# Fitting a nanobody to the helical face of a NifU domain

The surface this nanobody covers is mostly helical. It mixes aromatic and aliphatic side chains with glutamines and glutamates, and loops add two phenylalanines and a leucine. It belongs to the NIF system FeS cluster assembly NifU C-terminal domain-containing protein from Chloroflexota.

Target sequence, possibly a single domain of that protein: MTEQDFTFEEQVNGLIEQISAYIEHYHGGSVELDRIEGRTVFVRLGGACEDCPLSPATLQGWVAGTLRQFFPDIVVEETTSC

Starting nanobody (VHH): QVQLQESGGGLVQAGGSLRLSCAASGSNFVVIDMGWYRQAPGKEREQVAGIDFDLETDYADSVKGRFTISRDNDTVYLQMNSLKPEDTAVYYCAALVLTLRPSAELYDYWGQGTQVTVSS

Co-folded model of the target and the binder:
């Protein structure tokens, strides 16, 4: 059970899905993984622009900071919403 | 895995104060939300206070103005003032946690609980 055999991409995707589940439940928005290029993770916020109750800058900052707690060298970029 | 450890419970006279602490520890996790719950014998567990990643707080109506939740990284505190016999319960720390797994599931982790007894 506790063995960590998951790839970087699998772990990042899992984290994004967990983050999105939290945001959908408590704030009404969403976060989706767009793609990964090396150590750069591209995310798409909001599911739809009107559904995100936090400011985009605040949400992107929290997502990036949270991912960097697991992967300090990671770069997080937002792809255009909507 | 994530472990939560409460401390600070005990016996106190009505009108007194206690401060509870709870620390989350482990590997490969990030705490999103933390909170305090309580359960008296024969009653349902109820939320007392919560604090999210953005430090926004929420309180049960029965404790507003008397209890204060606060947070420092992965440690959460509950300052309990003007304690009443009705506050007697086992107090549990809970945390909502992100983990390094390919799963969308969010899990709450719970401490073992600490007894608070308020005598009249």
């Amino acid at each position: 059970m506790t063995e960590q055999d998951f790839t970087f991409e699998e772990q990042v995707n899992g984290l994004i899905e967990q983050i999105s589940a939290y945001i959908e439940h408590y704030h009404g928005g969403s976060v989706e993984l767009d793609r990964i290029e090396g150590r750069t993770v591209f995310v798409r916020l909001g599911g739809a622009c009107e559904d995100c109750p936090l400011s985009p800058a605040t949400l992107q900052g929290w997502v990036a900071g949270t991912l960097r707690q697991f992967f300090p060298d990671i770069v997080v970029e937002e792809t255009t919403s909507c | 895995q994530v472990q939560l450890q409460e401390s600070g419970g005990g016996l106190v006279q009505a009108g007194g104060s206690l401060r509870l602490s709870c620390a989350a520890s482990g590997s490969n996790f990030v705490v999103i939300d933390m909170g305090w719950y309580r359960q008296a014998p024969g009653k349902e567990r109820e939320q007392v206070a919560g604090i999210d990643f953005d430090l926004e707080t929420d309180y049960a109506d029965s404790v507003k103005g008397r209890f204060t939740i606060s947070r420092d990284n992965d440690t959460v505190y509950l300052q309990m003032n003007s304690l009443k016999p009705e506050d007697t319960a086992v107090y549990y720390c809970a945390a909502l946690v992100l983990t390094l797994r390919p799963s969308a599931e969010l899990y709450d982790y719970w401490g073992q609980g600490t007894q608070v007894t308020v005598s009249s």

All structures and binding effects here are inferred by computation, not measured. Numbering runs sequentially along each chain and follows no antibody scheme.

At the start, binder residues Ile32 and Asp33 (CDR1), Phe53 (CDR2), and Leu96 and Leu106 (CDR3) gather around target Tyr22. The binder's CDR3 backbone hydrogen-bonds to target Gln18, while binder Val30, Leu98 and Leu100 lie against target Phe70. Each trial alters the incumbent, meaning the best design so far.

## Trial 1: Ala104Gly and Glu105Asp

Relative to the incumbent, Ala104Gly and Glu105Asp make the predicted interaction neither stronger nor weaker. In CDR3, alanine rests on target Glu17, whereas glycine only grazes that helix. Either acid at position 105 just brushes target Gln18. Neither original side chain seems essential, and the starting design stays.

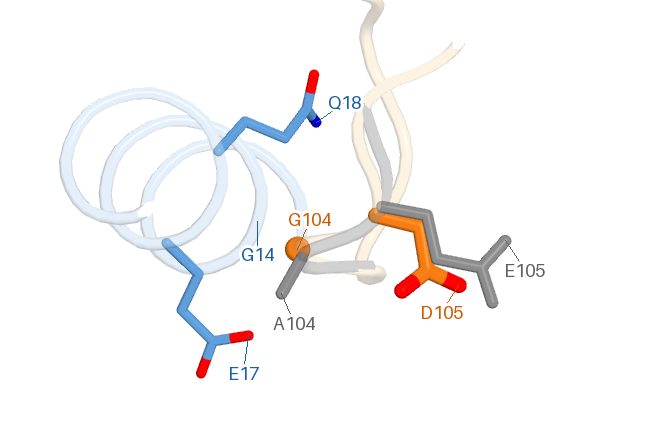
Ala104Gly and Glu105Asp near target Gly14, Glu17 and Gln18, with old side chains gray, new ones orange and target residues blue. Only one of the repeated predictions is pictured each time, with dashes for its possible hydrogen bonds; a bond that most other predictions lack is treated as absent in the text.

## Trial 2: Val30Ile, Leu96Tyr and Pro102Val

With Val30Ile, Leu96Tyr and Pro102Val, modelled binding deteriorates. Isoleucine keeps the contacts with target Gln69 and Phe70, and tyrosine adds a hydrogen bond to the backbone of target Gln18. However, the new valine lets go of target Glu10, and binder Ser103 and Leu106 lose their hold on Gln18. The new bond may come at the price of disturbing CDR3.

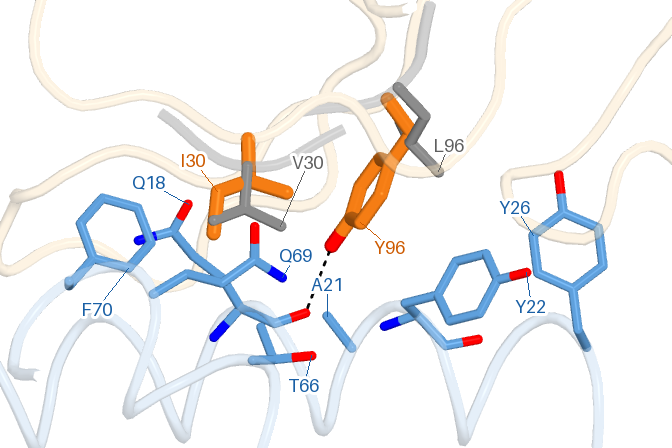
Val30Ile and Leu96Tyr with target Gln18, Tyr22, Gln69 and Phe70.

## Trial 3: Phe53Pro and Leu98Arg

The Phe53Pro and Leu98Arg variant is expected to bind far less tightly than the incumbent. It has no reliable pose, so the old contacts are the only guide. Proline removes a ring from target Tyr22 and Trp62, and arginine brings a charge where leucine meets target Gln18, Ile19 and Phe70. Either could spoil the largely nonpolar packing.

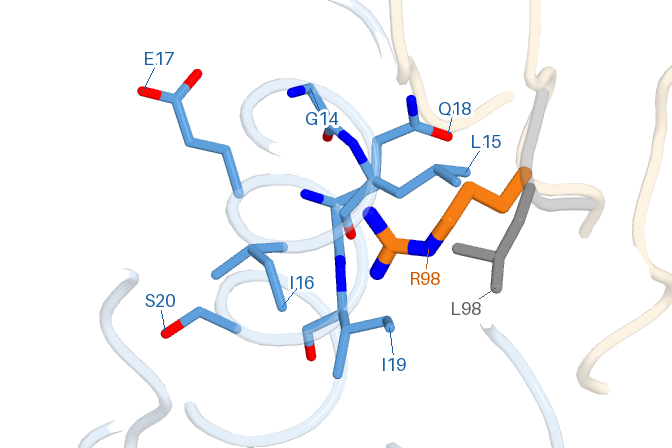
Leu98Arg, overlaid on the earlier design's pose, beside target Leu15, Gln18 and Ile19.

## Trial 4: Val30Gly, Asp33Ala and Leu98Lys

Together, Val30Gly, Asp33Ala and Leu98Lys are a large predicted loss for binding. Again the binder cannot be placed with confidence. Glycine has no side chain to offer target Gln69 and Phe70, and alanine cannot replace aspartate's hydrogen bond to target Tyr22. A positive charge at binder position 98 is a repeat suspect, though it is not tested alone.

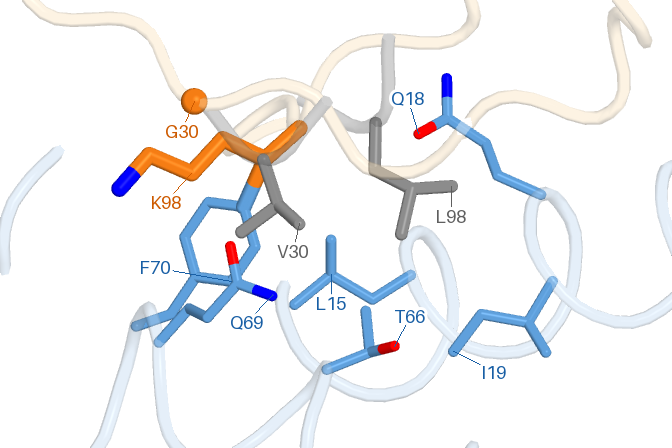
Leu98Lys and Val30Gly with target Gln18, Ile19, Gln69 and Phe70.

## Trial 5: Leu55Gly, Leu100Pro and Asp108Lys

In the mutant carrying Leu55Gly, Leu100Pro and Asp108Lys, computed binding is enhanced. Only position 100, in CDR3, touches the target steadily. Proline there keeps target Gln11, Leu15 and Phe70 but gives up Phe71. Nearby, binder Arg101 gains target Phe6 and binder Pro102 leaves target Glu10.

Proline restricts the backbone and may steady the loop, although the other two substitutions could act indirectly. All three carry forward.

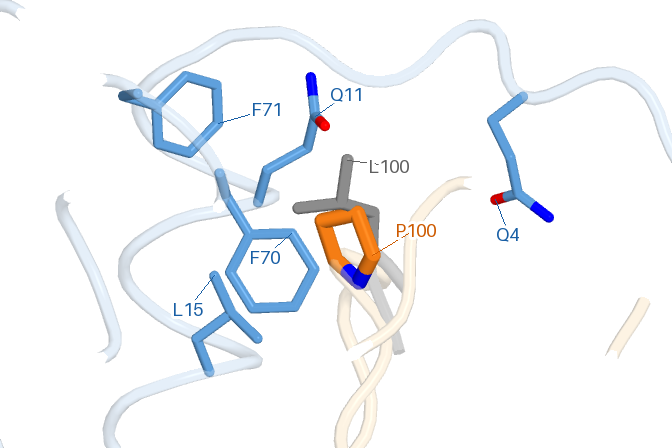
Leu100Pro with target Gln11, Leu15, Phe70 and Phe71.

## Trial 6: Phe53Trp and Pro100Ser

The Phe53Trp and Pro100Ser form of the binder is predicted to grip less tightly. Tryptophan hydrogen-bonds to target Tyr22 but loses target Leu54. Serine hydrogen-bonds to target Gln11 but loses target Leu15. Polar groups must shed water to pair up, so these bonds may not repay the lost hydrophobic contact.

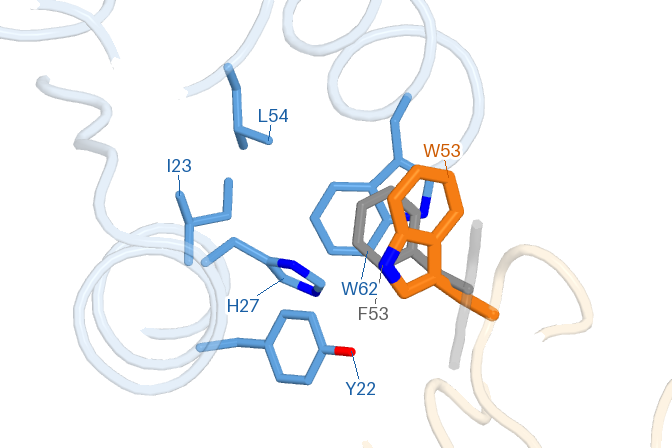
Phe53Trp with target Tyr22, Ile23, His27, Leu54 and Trp62.

## Trial 7: Asn28Arg, Asp54Met and Leu96Ile

Asn28Arg, Asp54Met and Leu96Ile make the modelled interaction stronger than the incumbent's. In CDR1, asparagine only skims target Phe70, while the longer arginine hydrogen-bonds to that residue's backbone and to target Gln11. In CDR2, a barely engaged aspartate becomes a methionine that rests on target Thr58, and neighboring binder Phe53 gains target His27.

Isoleucine simply keeps leucine's contact with target Tyr22, so added reach in the other two loops is a plausible explanation. All three substitutions join the incumbent.

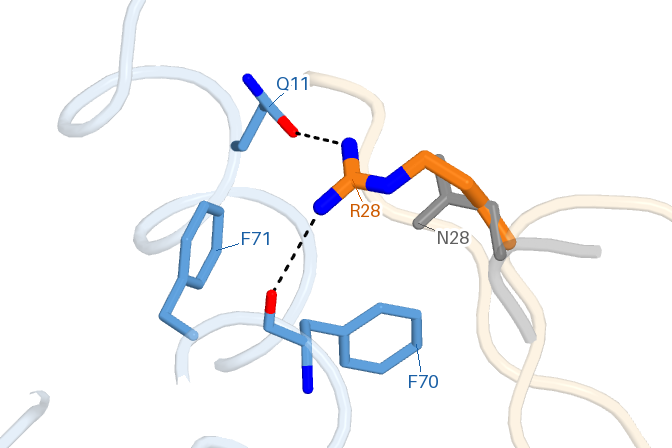
Asn28Arg with target Gln11, Phe70 and Phe71.

## Trial 8: Ile32Ala and Glu105His

With Ile32Ala and Glu105His, predicted binding is essentially unchanged. Alanine still reaches target Tyr22 and Trp62, and histidine is as marginal at target Gln18 as glutamate. Binder Leu98 trades target Ile19 and Phe70 for Trp62, and binder Val30 picks up target Thr66, so repacking may offset the smaller side chain. The incumbent stays.

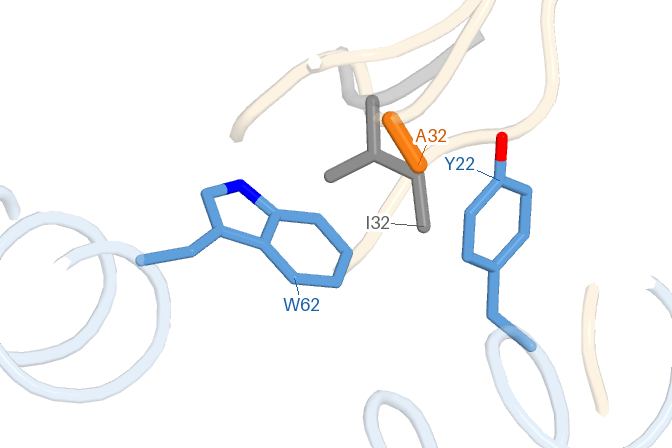
Ile32Ala with target Tyr22 and Trp62.

## Trial 9: Pro102Leu and Ser103Thr

The Pro102Leu and Ser103Thr variant is expected to bind less tightly than the incumbent. Leucine keeps target Phe6 and adds Glu10, but threonine lacks serine's backbone hydrogen bond to target Gln18, and binder Pro100 slips off target Leu15. Removing a proline and adding a branched neighbor may reshape this stretch of CDR3.

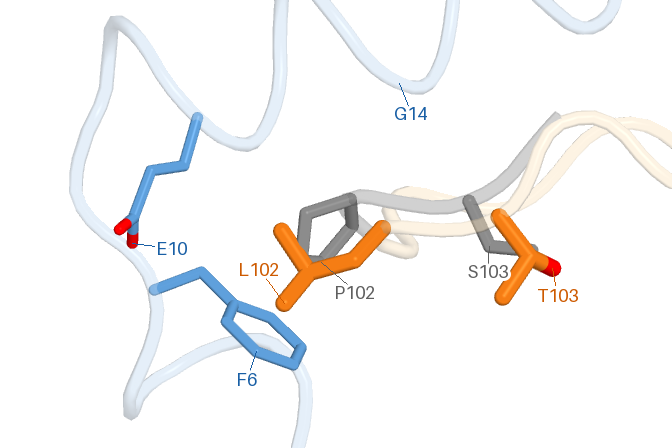
Pro102Leu and Ser103Thr with target Phe6, Glu10 and Gly14.

## Trial 10: Val30Arg, Thr99Val and Pro100Leu

Val30Arg, Thr99Val and Pro100Leu amount to a large loss for computed binding. Each position keeps its partners, and leucine even regains target Phe71. The losses lie elsewhere: binder Arg28 drops its bond to the backbone of target Phe70, binder Ile96 leaves target Tyr22, and binder Leu106 leaves target Gln18. Extra bulk around Phe70 may be pushing the loops out of place.

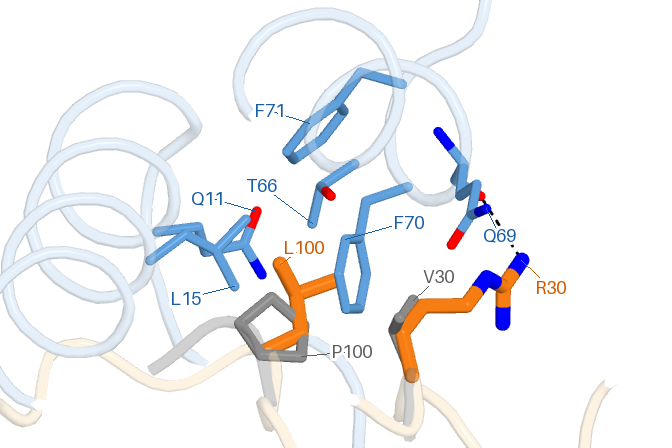
Pro100Leu and Val30Arg with target Gln11, Leu15, Gln69, Phe70 and Phe71.

## Trial 11: Phe53Pro, Pro102Thr and Ser103Asp

In the Phe53Pro, Pro102Thr and Ser103Asp mutant, predicted binding is greatly diminished. The incumbent's Phe53 nestles among target Tyr22, Ile23, His27, Leu54 and Trp62, with a backbone hydrogen bond to Tyr22. Proline, which has neither an aromatic ring nor a backbone NH, retains only packing against Tyr22 and Trp62.

In CDR3, threonine adds target Glu10, but aspartate loses the backbone bond to target Gln18. Both loops may therefore contribute to the decline.

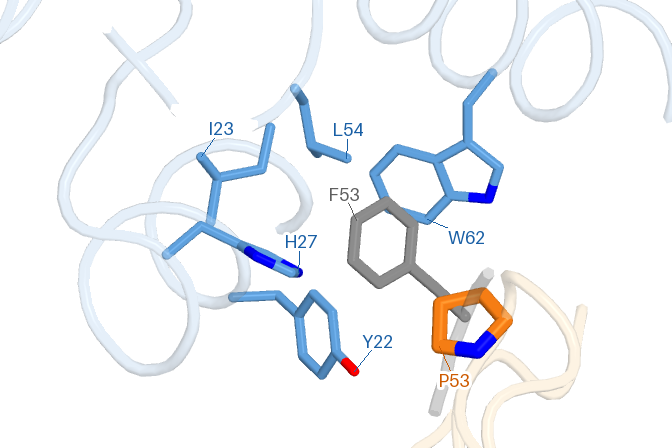
Phe53Pro with target Tyr22, Ile23, His27, Leu54 and Trp62.

## Trial 12: Val97Ala and Tyr107Pro

The Val97Ala and Tyr107Pro form is modelled to grip the target more tightly. Alanine, like valine, hardly reaches target Gln18, but proline settles against it where tyrosine has no steady contact. Binder Arg101 gains a backbone bond to Gln18 and contact with target Phe6, while binder Ser103 swaps its Gln18 bond for packing.

Binder Ala104 and Leu106 release target Glu17 and Gln18, respectively. The pattern suggests that CDR3 reseats, perhaps stiffened by proline. Both substitutions carry forward.

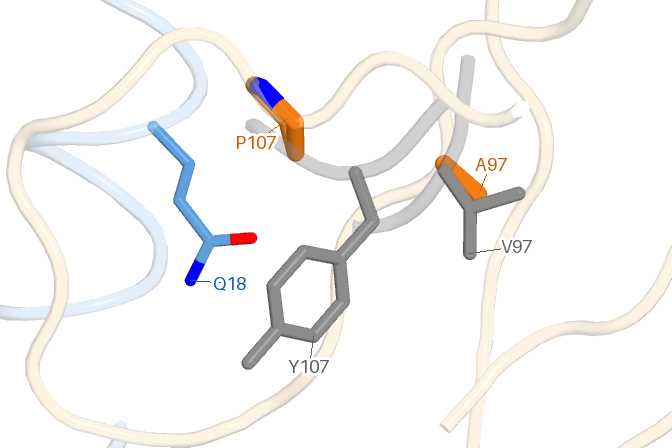
Val97Ala and Tyr107Pro with target Gln18.

## Trial 13: Arg101Leu and Ser103Tyr

Relative to the incumbent, Arg101Leu and Ser103Tyr make the predicted interaction weaker. Leucine keeps arginine's contacts and adds target Glu3, which also forms a salt bridge with binder Arg28. The bulky tyrosine, however, only grazes target Gln18.

In the binder's CDR2, Phe53 loses target Ile23 and its bond to target Tyr22, and Met54 moves from target Thr58 to target Leu54. Gains at one end may be loosening the other.

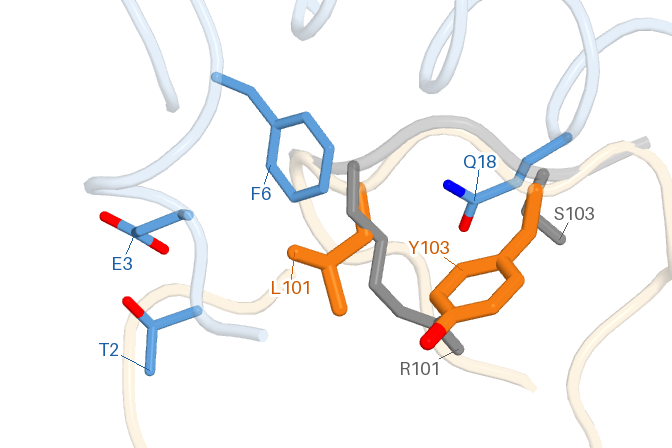
Arg101Leu and Ser103Tyr with target Glu3, Phe6 and Gln18.

## Trial 14: Arg28Asn, Met54Glu and Pro100Leu

With Arg28Asn, Met54Glu and Pro100Leu, computed binding deteriorates sharply. Asparagine forfeits the hydrogen bonds to target Gln11 and Phe70, glutamate scarcely meets target Thr58, and binder Phe53 loses target Ile23, His27 and its bond to Tyr22. Leucine recovers target Phe71 and binder Arg101 pairs with target Glu3, but these additions apparently cannot compensate.

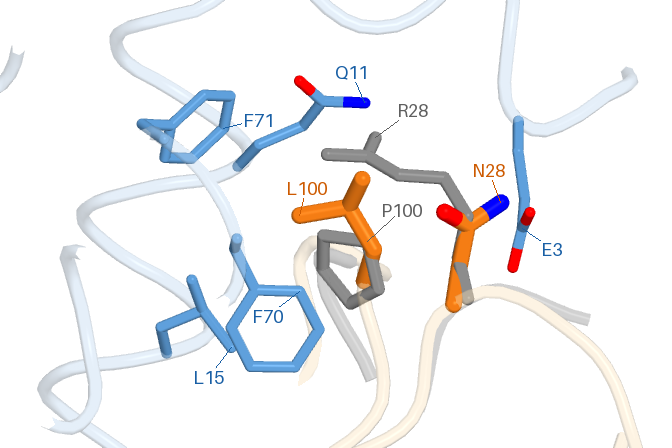
Pro100Leu and Arg28Asn with target Glu3, Gln11, Leu15, Phe70 and Phe71.

## Trial 15: Phe53His, Thr99Glu and Pro107Ser

The variant with Phe53His, Thr99Glu and Pro107Ser is expected to bind less tightly than the incumbent. The smaller, more polar histidine adds a hydrogen bond to target Tyr22 but loses target Ile23 and Leu54, echoing the tryptophan trade. Glutamate preserves the backbone bond to target Gln18, while serine loses proline's contact there. Binder Arg28 and Met54 also shed contacts, so the cause may be spread across the loops.

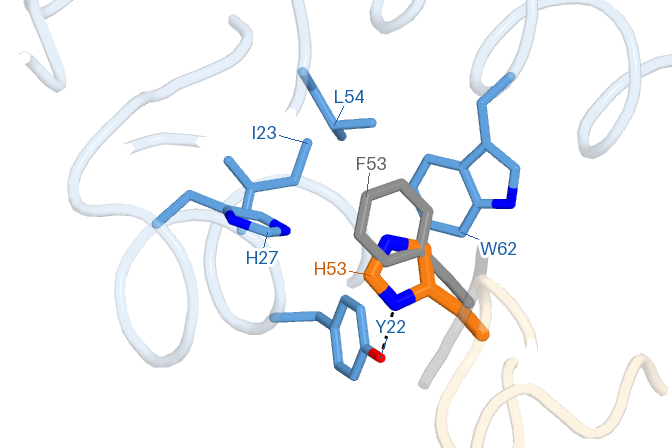
Phe53His with target Tyr22, Ile23, His27, Leu54 and Trp62.

## Trial 16: Arg28Ile and Ala104Leu

Arg28Ile with Ala104Leu is a predicted loss for binding. Isoleucine leans on target Phe70, but its hydrocarbon side chain cannot make arginine's hydrogen bonds. Leucine finds no steady partner, and binder Leu106 and Pro107 come away from target His25 and Gln18, respectively. Either substitution could be responsible.

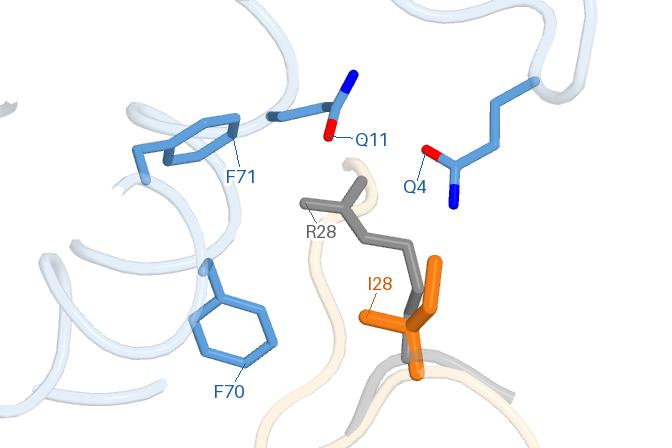
Arg28Ile with target Gln4, Gln11, Phe70 and Phe71.

## The final design

The best design is the incumbent from trial 12, carrying Asn28Arg, Asp54Met, Leu55Gly, Leu96Ile, Val97Ala, Leu100Pro, Tyr107Pro and Asp108Lys. It is predicted to bind far better than the start, with a confidently modelled interface.

Final sequence: QVQLQESGGGLVQAGGSLRLSCAASGSRFVVIDMGWYRQAPGKEREQVAGIDFMGETDYADSVKGRFTISRDNDTVYLQMNSLKPEDTAVYYCAAIALTPRPSAELPKYWGQGTQVTVSS

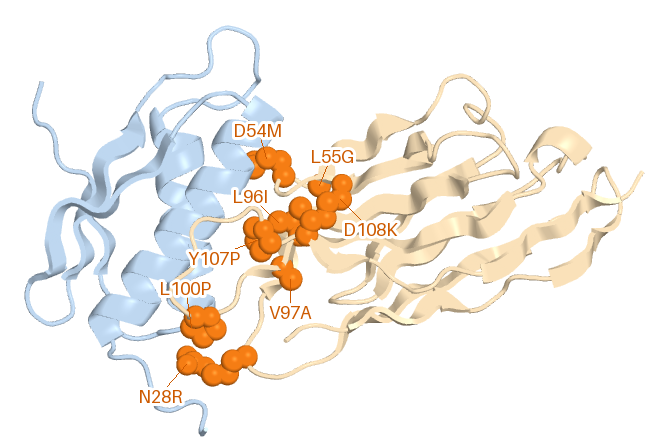
The final complex, with the target pale blue, the binder pale orange and side chains that differ from the start as orange spheres.

## What this target wants

Because the substitutions come in groups, preferences at single positions are inferences. Around target Tyr22 and Trp62, the predictions favor a nonpolar ring at binder position 53, supported by hydrogen-bonding Asp33 and aliphatic Ile96, with binder Met54 reaching target Thr58. Around target Gln11, Leu15 and Phe70, they favor a long hydrogen-bond donor, binder Arg28, beside nonpolar Val30, Leu98 and Pro100. At target Gln18, they favor a proline-rich CDR3 that bonds through its backbone at positions 99 and 101 and packs through the compact Ser103 and Pro107. Binder position 105 looks tolerant, and positions 32 and 104 appear to accept smaller residues.

The predictions disfavor binders with a positive charge at 98, proline or a hydrogen-bonding ring at 53, a shorter side chain at 28, or something larger than serine at 103. An added hydrogen bond or salt bridge does not appear to pay when it costs the packing already in place.